# Mutations in a nanobody designed against MgrA

The target is the HTH-type transcriptional regulator MgrA from Planctomycetia.

Target sequence: MTVDDTISMRLRRAYLTMHRAAQAHFAEFGVTVDQYVLLSVLADAEGIIQTELSERMSSDANTIGAMLRLLEQKQLVRREASETDRRAQRVYLTTIGKRLQKKLVRHSSQIHQTLEAALTPRKKQTLMKGLEEITQALQ

Starting nanobody, numbered sequentially along the chain: QVQLVESGGALVQPGGSLRLSCAASGFTFSDAIMRWYRQAPGKEREWVAGMTSFRDLTSYEDSVKGRFTISRDDARNTVYLQMNSLKPEDTAVYYCNVIDDDEYWGQGTQVTVSS

Folding the sequences together gives this model.
């Protein structure tokens, strides 16, 4: 078995290929793919605790903090101290952030359509289950 | 009805500069996404630069980074592309693109970089 035939290398290749395509796509809209993902997580879970946001994005606190500082400086997000734990910060989209996120979602369907077209529904279901099992096994 | 009109394309020597303008009518830039594309003869249209309409989140294609700058003037409802250190490979028709509720394209302006 070569290193190219390992599960880990196949995951790496598929992810990096998808990430490069998504990054090229969202660059045309003036944002990075990670900024798009962050805005989208916030649209789904307004007021999420900043540490939980890092977990949902599978990213470290420093990376998320730097991104939030930039987006807050651009008035796309805002942060407030949690009422129940004043050391925790809750993160929200601003009105302008919500409008930007909606535009980005409206124009993100091609990437999702390409992925959906690459796999039959059965293969997709099997892949999604396998990915979840890998994640659980390595936690 | 939204209309986009590009201007500023010209013949320029290598190393020169140009500023392209894209004037919009029929909407304001408050939350539109603004982009520039270009198409060289015999090639597919390619993305050059993009920005959100608010707070200038910007991005550039690698070959133009550091040479091109996208900007906007809300009072004139206009987006700009400042092009410095122009090279022959920058020769193309440049198109303005705006995403609001729908996507709009301008007719293009020709930039030619030749000695």
């Amino acid at each position: 078995m070569t290193v190219d035939d390992t599960i880990s290398m196949r995951l790496r290749r598929a992810y990096l290929t998808m990430h490069r395509a998504a990054q090229a796509h969202f660059a045309e809209f003036g944002v990075t793919v990670d900024q798009y993902v962050l805005l989208s997580v916030l649209a789904d879970a307004e007021g999420i605790i900043q540490t939980e946001l890092s977990e949902r994005m599978s990213s470290d606190a420093n990376t998320i903090g730097a991104m939030l500082r930039l987006l807050e400086q651009k008035q796309l997000v805002r942060r407030e101290a949690s009422e129940t734990d004043r050391r925790a910060q809750r993160v929200y989209l601003t009105t302008i952030g919500k409008r930007l996120q909606k535009k980005l979602v409206r124009h993100s369907s091609q990437i999702h359509q390409t992925l959906e077209a690459a796999l039959t529904p059965r293969k997709k279901q099997t892949l999604m289950k396998g990915l979840e099992e890998i994640t659980q096994a390595l936690q | 009805q939204v209309q986009l009109v590009e201007s500023g394309g010209a013949l320029v020597q290598p190393g020169g500069s140009l500023r392209l303008s894209c004037a919009a009518s029929g909407f304001t830039f408050s939350d539109a996404i603004m982009r520039w594309y270009r198409q060289a003869p015999g090639k597919e249209r390619e993305w050059v630069a993009g920005m959100t309409s608010f707070r200038d989140l910007t991005s550039y294609e690698d070959s133009v980074k550091g040479r091109f700058t996208i900007s906007r003037d809300d009072a004139r409802n206009t987006v700009y592309l400042q092009m410095n250190s122009l090279k022959p490979e920058d020769t193309a028709v440049y198109y303005c693109n705006v995403i609001d509720d729908d996507e709009y394209w301008g007719q293009g302006t020709q930039v030619t970089v030749s000695s």

All structures and binding outcomes here are predictions, with no experimental measurements behind them.

## Round 1: Thr52Val + Arg55Ala + Asp101Arg

In the starting binder, Thr52 rests against target Leu100, and Arg55, also in CDR2, packs and hydrogen-bonds with target Lys74 and Gln75. Asp101 in CDR3 grazes target Arg106. After these mutations, the binder is predicted to gain affinity, and it becomes the parent sequence.

Val52 keeps the Leu100 contact, Ala55 only brushes target Ile96, and Arg101 forms a backbone hydrogen bond with Arg106. Binder Phe54 shifts from target Ile96 to Arg99, Leu100 and Lys103. This repacking may help, but no single mutation can be credited.

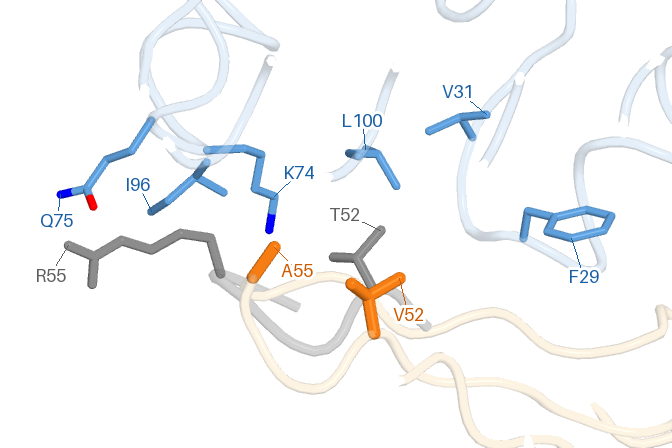
Arg55Ala and Thr52Val near target Lys74, Gln75, Ile96 and Leu100, with old side chains gray, new ones orange and target residues blue. Here and below, any dashes link polar atoms that lie close in one sampled model; the text goes by what most predictions agree on, which may be fewer bonds.

## Round 2: Asp56Glu

Asp56 in CDR2 makes a salt bridge and a backbone hydrogen bond with target Lys74. With the longer glutamate, predicted binding stays about level, and the parent sequence is kept.

Glu56 retains only the backbone bond, suggesting that the salt bridge contributes little.

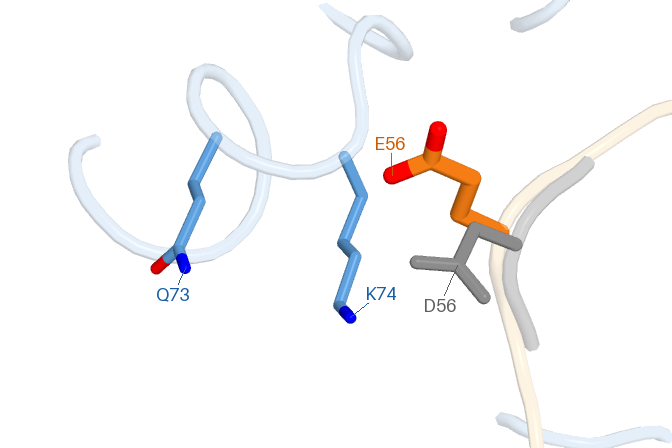
Asp56Glu beside target Gln73 and Lys74.

## Round 3: Phe54Leu

Phe54 in CDR2 lies against Arg99, Leu100 and Lys103 on a target helix. Leucine likely makes the nanobody a looser binder, and it is not adopted.

Leu54 touches target Ile96 instead. Binder Ala55 reaches target Leu76, while Arg101 loses its bond to target Arg106. The broad aromatic ring probably covers this stretch of helix better than a smaller, branched side chain.

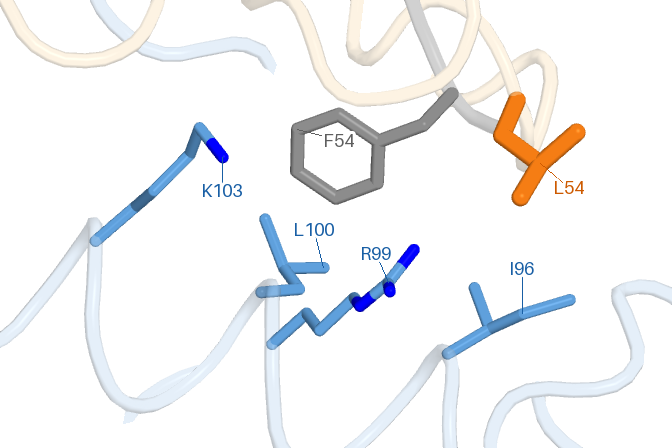
Phe54Leu with target Ile96, Arg99, Leu100 and Lys103.

## Round 4: Asp31Glu + Arg35His + Asp102Leu

In CDR1, Asp31 forms salt bridges with target Arg99 and Lys103, and Arg35 forms one with target Glu28. Asp102 in CDR3 lightly touches target Arg106. The computed change in binding is a large decrease, so the parent sequence stands.

Glu31 pairs only with Arg99, and Leu102 has no stable contact. His35 bonds to the Glu28 backbone and leans on target Phe29. Losing two salt bridges plausibly contributes, although the mutations are not separated.

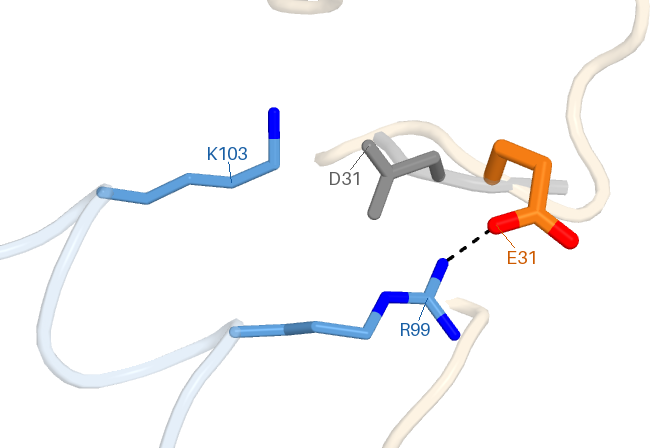
Asp31Glu with target Arg99 and Lys103.

## Round 5: Asp31Trp + Ala55Gly + Asp56Glu

Binder Asp31 pairs with target Arg99 and Lys103, Ala55 skims target Ile96, and Asp56 pairs with target Lys74. After these mutations, the binder is expected to lose much of its affinity, and the variant is dropped.

No reliable bound arrangement emerges. Because Asp56Glu alone is tolerated, suspicion falls on the bulky, uncharged Trp31 facing two basic residues, or on added flexibility from Gly55.

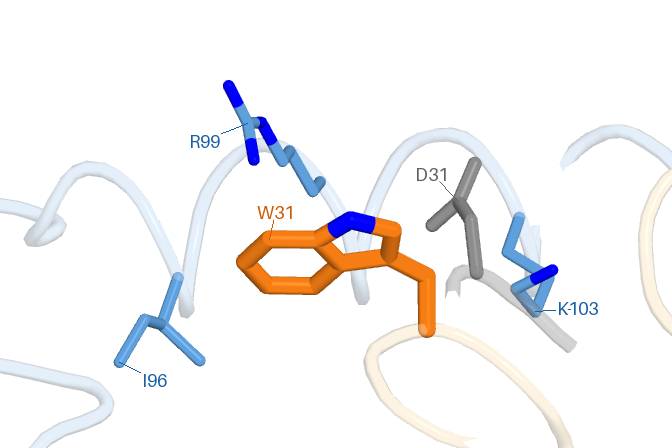
Asp31Trp near target Ile96, Arg99 and Lys103.

## Round 6: Arg35Glu + Leu57Phe

Binder Arg35 pairs with target Glu28, while Leu57 in CDR2 sits against target Lys74. Predicted binding goes down sharply, and neither mutation is kept.

The variant cannot be placed on the target with confidence. Glu35 would be expected to repel Glu28, and Phe57 might also crowd its site.

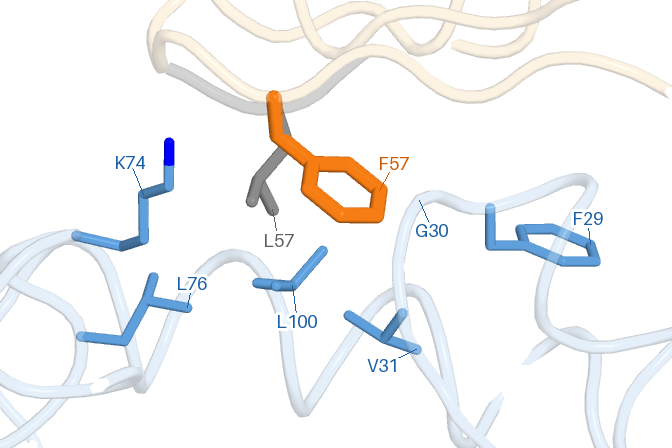
Leu57Phe, overlaid on the parent's pose, near target Gly30, Lys74 and Leu76.

## Round 7: Ser30Gly + Asp56Ser + Asp102Glu

Ser30 in CDR1 has a backbone hydrogen bond with target Arg99. Binder Asp56 engages target Lys74, and Asp102 just reaches target Arg106. The mutations likely leave the binder neither tighter nor looser, and the parent sequence remains.

Gly30 and Ser56 preserve their backbone bonds, while Glu102 has no lasting partner. The Lys74 salt bridge again appears dispensable, though new bonds from binder Asp100 to target Lys103 and His107 may compensate.

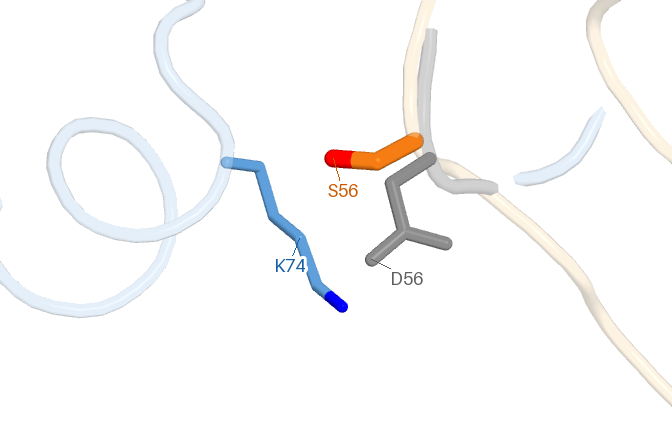
Asp56Ser beside target Lys74.

## Round 8: Val52Asp + Asp56Asn

Binder Val52 contacts target Leu100, and Asp56 pairs with target Lys74. The modelled change in binding is a steep decrease, and the variant is set aside.

Its bound geometry is uncertain. Since position 56 accepts glutamate and serine, the likelier cause is Asp52, which would put a charge against a hydrophobic leucine.

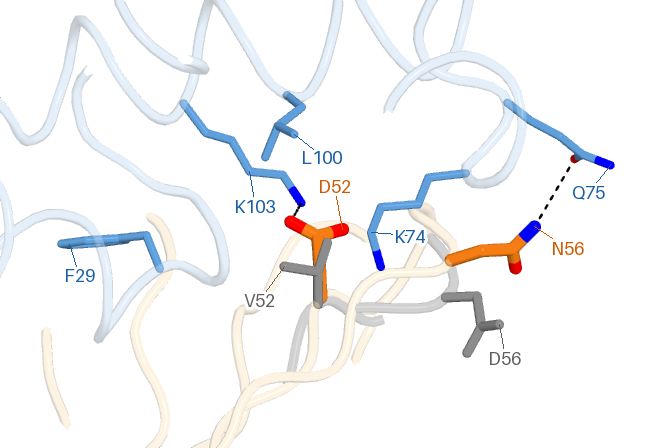
Val52Asp and Asp56Asn near target Phe29, Lys74 and Leu100.

## Round 9: Leu57Ile

Binder Leu57 rests on target Lys74. After the switch to isoleucine, the binder shows a predicted gain in affinity and becomes the parent sequence.

Ile57 settles against Gly30 in a target loop. Binder Val52 loses contact with target Leu100, and Arg101 lies near the like-charged target Arg106. Branching closer to the backbone may suit CDR2, but these contacts do not explain the gain.

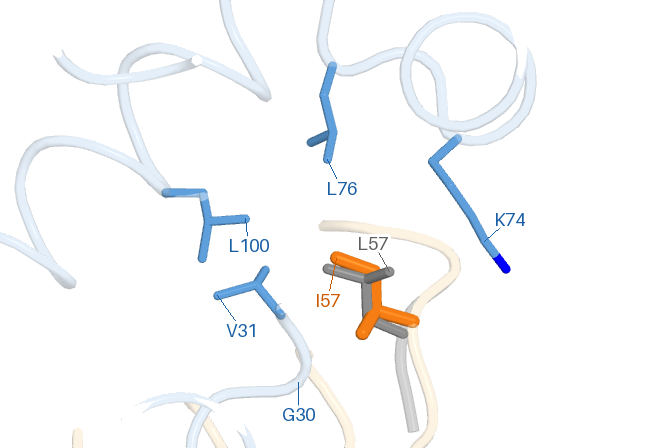
Leu57Ile among target Gly30, Val31, Lys74 and Leu76.

## Round 10: Arg35Ala + Phe54Ser + Arg101Lys

Binder Arg35 pairs with target Glu28, Phe54 covers target Arg99, Leu100 and Lys103, and Arg101 lies along target Arg106. Computed binding falls a long way, leaving the parent sequence in place.

No dependable complex is obtained. Lys101 conserves charge, whereas Ala35 and Ser54 remove two large interface side chains, which is the more probable source of the loss.

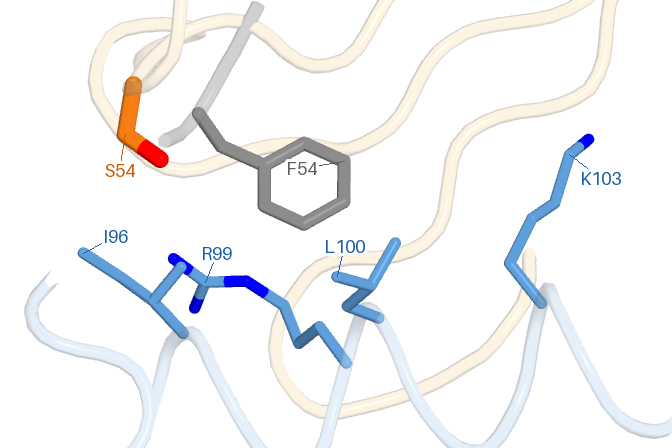
Phe54Ser facing target Ile96, Arg99, Leu100 and Lys103.

## Round 11: Ile57Leu + Arg101Asp

Binder Ile57 touches target Gly30, and Arg101 has packing and a backbone bond with target Arg106. Restoring both starting residues likely gives a looser binder, so neither is carried forward.

Leu57 contacts target Lys74 and Leu76, Asp101 forms a salt bridge with Arg106, and binder Asp56 regains its bridge to Lys74. Added charge pairs therefore do not guarantee improvement. Undoing round 9 could account for the decline, leaving the effect of Asp101 unresolved.

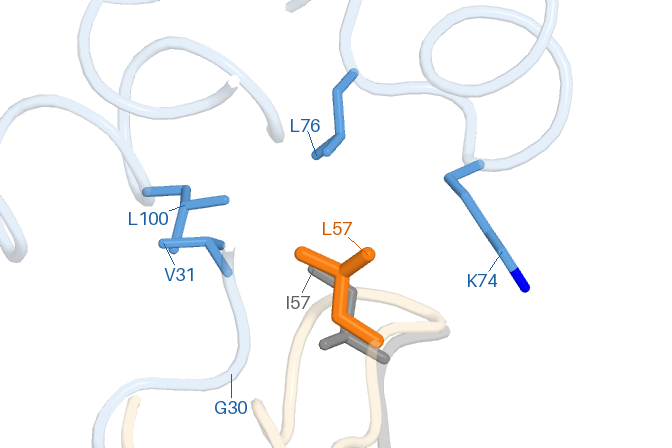
Ile57Leu with target Gly30, Lys74 and Leu76.

## Round 12: Ser30Asn + Arg35Leu + Asp56Glu

Binder Ser30 and Asp56 make backbone bonds with target Arg99 and Lys74, respectively, and Arg35 pairs with target Glu28. The predicted change in binding is a large decrease, and the parent sequence is retained.

The new contacts cannot be assigned reliably. Leu35 is the leading suspect, since its side chain offers Glu28 neither charge nor hydrogen bonds.

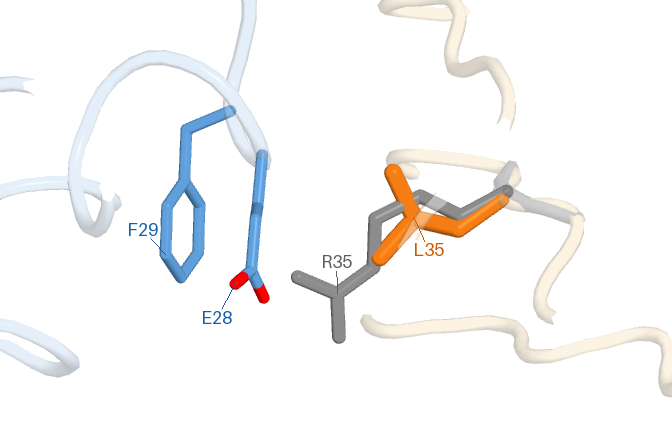
Arg35Leu, superimposed on the parent's pose, beside target Glu28 and Phe29.

## Round 13: Arg35Asp

Binder Arg35 lies against target Glu28 and forms a salt bridge with it. After this charge reversal, the binder is predicted to suffer a major loss in affinity, and the mutation is discarded.

No convincing binding mode remains. This single mutation isolates position 35, where a short acid probably both forfeits arginine's contacts and repels Glu28.

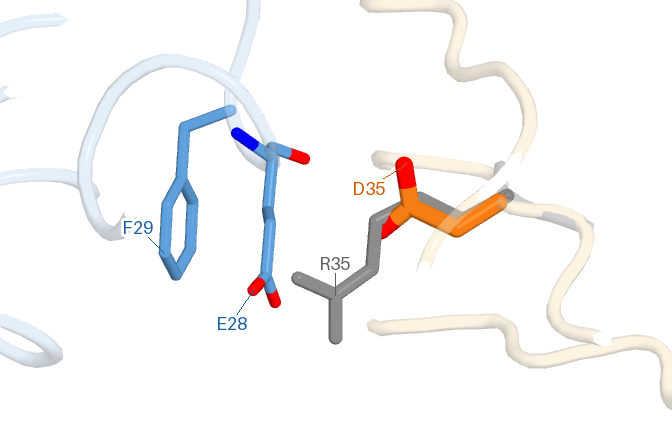
Arg35Asp, placed in the parent's pose, beside target Glu28 and Phe29.

## Round 14: Ala32Tyr + Ile99Trp + Arg101Asp

Ala32 in CDR1 has no persistent target contact. In CDR3, Ile99 sits against target Phe29 and His107, and Arg101 against target Arg106. Modelled binding drops heavily, and the parent sequence is unchanged.

Tyr32 finds no steady partner, Trp99 touches the same residues as isoleucine, and Asp101 pairs with Arg106. Despite some gains elsewhere, binder Ser30 loses its bond to target Arg99, Asp31 its bridge to target Lys103, and Tyr37 its packing against target Glu28. Either bulky ring may displace CDR1.

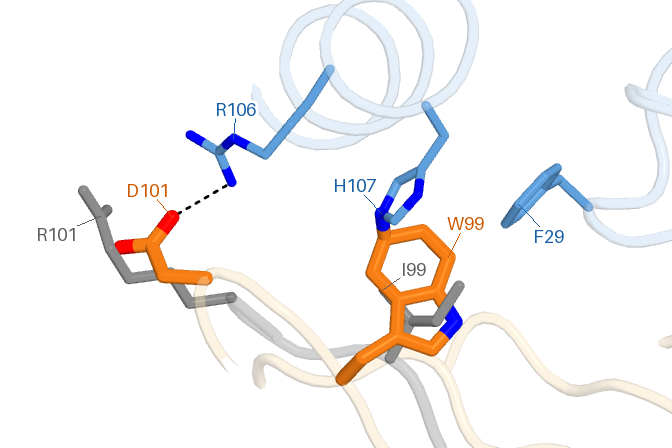
Ile99Trp and Arg101Asp with target Phe29, Arg106 and His107.

## Round 15: Ser30Asn + Ser59Tyr

Binder Ser30 has a backbone bond with target Arg99, while Ser59 in CDR2 only grazes target Ala27 and Gly30. The pair likely makes a tighter binder, and both mutations are kept.

Asn30 preserves its backbone bond. Tyr59 spreads over target Glu28, Phe29 and Gly30 and hydrogen-bonds to the Glu28 backbone. Binder Ile57 moves to target Lys74 and Leu76, Asp56 loses its Lys74 bond, and Arg35 gives up its salt bridge but bonds to the Glu28 backbone. Tyrosine's wider coverage plausibly explains the gain, though it is not tested alone.

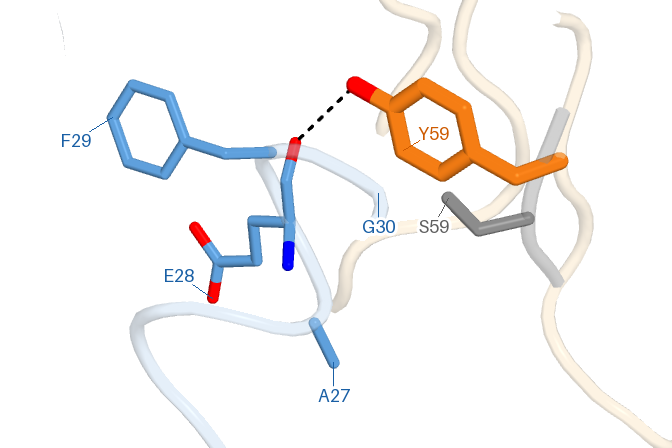
Ser59Tyr with target Ala27, Glu28, Phe29 and Gly30.

## Final design and target preferences

The best design comes from round 15 and is predicted to bind far better than the start, with a confidently modelled interface. It carries Ser30Asn + Thr52Val + Arg55Ala + Leu57Ile + Ser59Tyr + Asp101Arg.

Final sequence: QVQLVESGGALVQPGGSLRLSCAASGFTFNDAIMRWYRQAPGKEREWVAGMVSFADITYYEDSVKGRFTISRDDARNTVYLQMNSLKPEDTAVYYCNVIDRDEYWGQGTQVTVSS

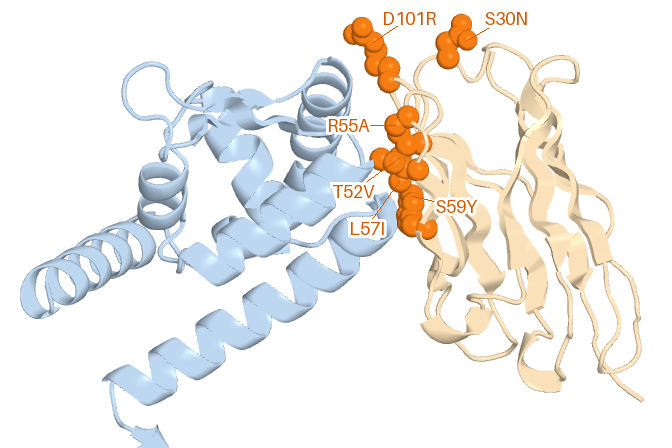
The final complex, with the target pale blue, the binder pale orange and side chains that differ from the start as orange spheres.

The predictions favor a binder that spans two target patches. At target Arg99, Leu100 and Lys103, they favor a short acid at binder position 31 and an aromatic ring at 54. Around target Glu28 and Phe29, they favor arginine at binder position 35, tyrosine at 59 and a moderately sized hydrophobic residue at 99, alongside the untested framework residues Tyr37 and Trp47. Every variant lacking Arg35 fares far worse, yet the final design lacks its salt bridge, so reach and hydrogen bonding may matter as well as charge.

Elsewhere on the binder, isoleucine is preferred to leucine at 57, and position 56 tolerates some variation. The predictions argue against an acid at 35 or leucine at 54 and, less directly, against an acid at 52 or bulky rings at 31, 32 and 99.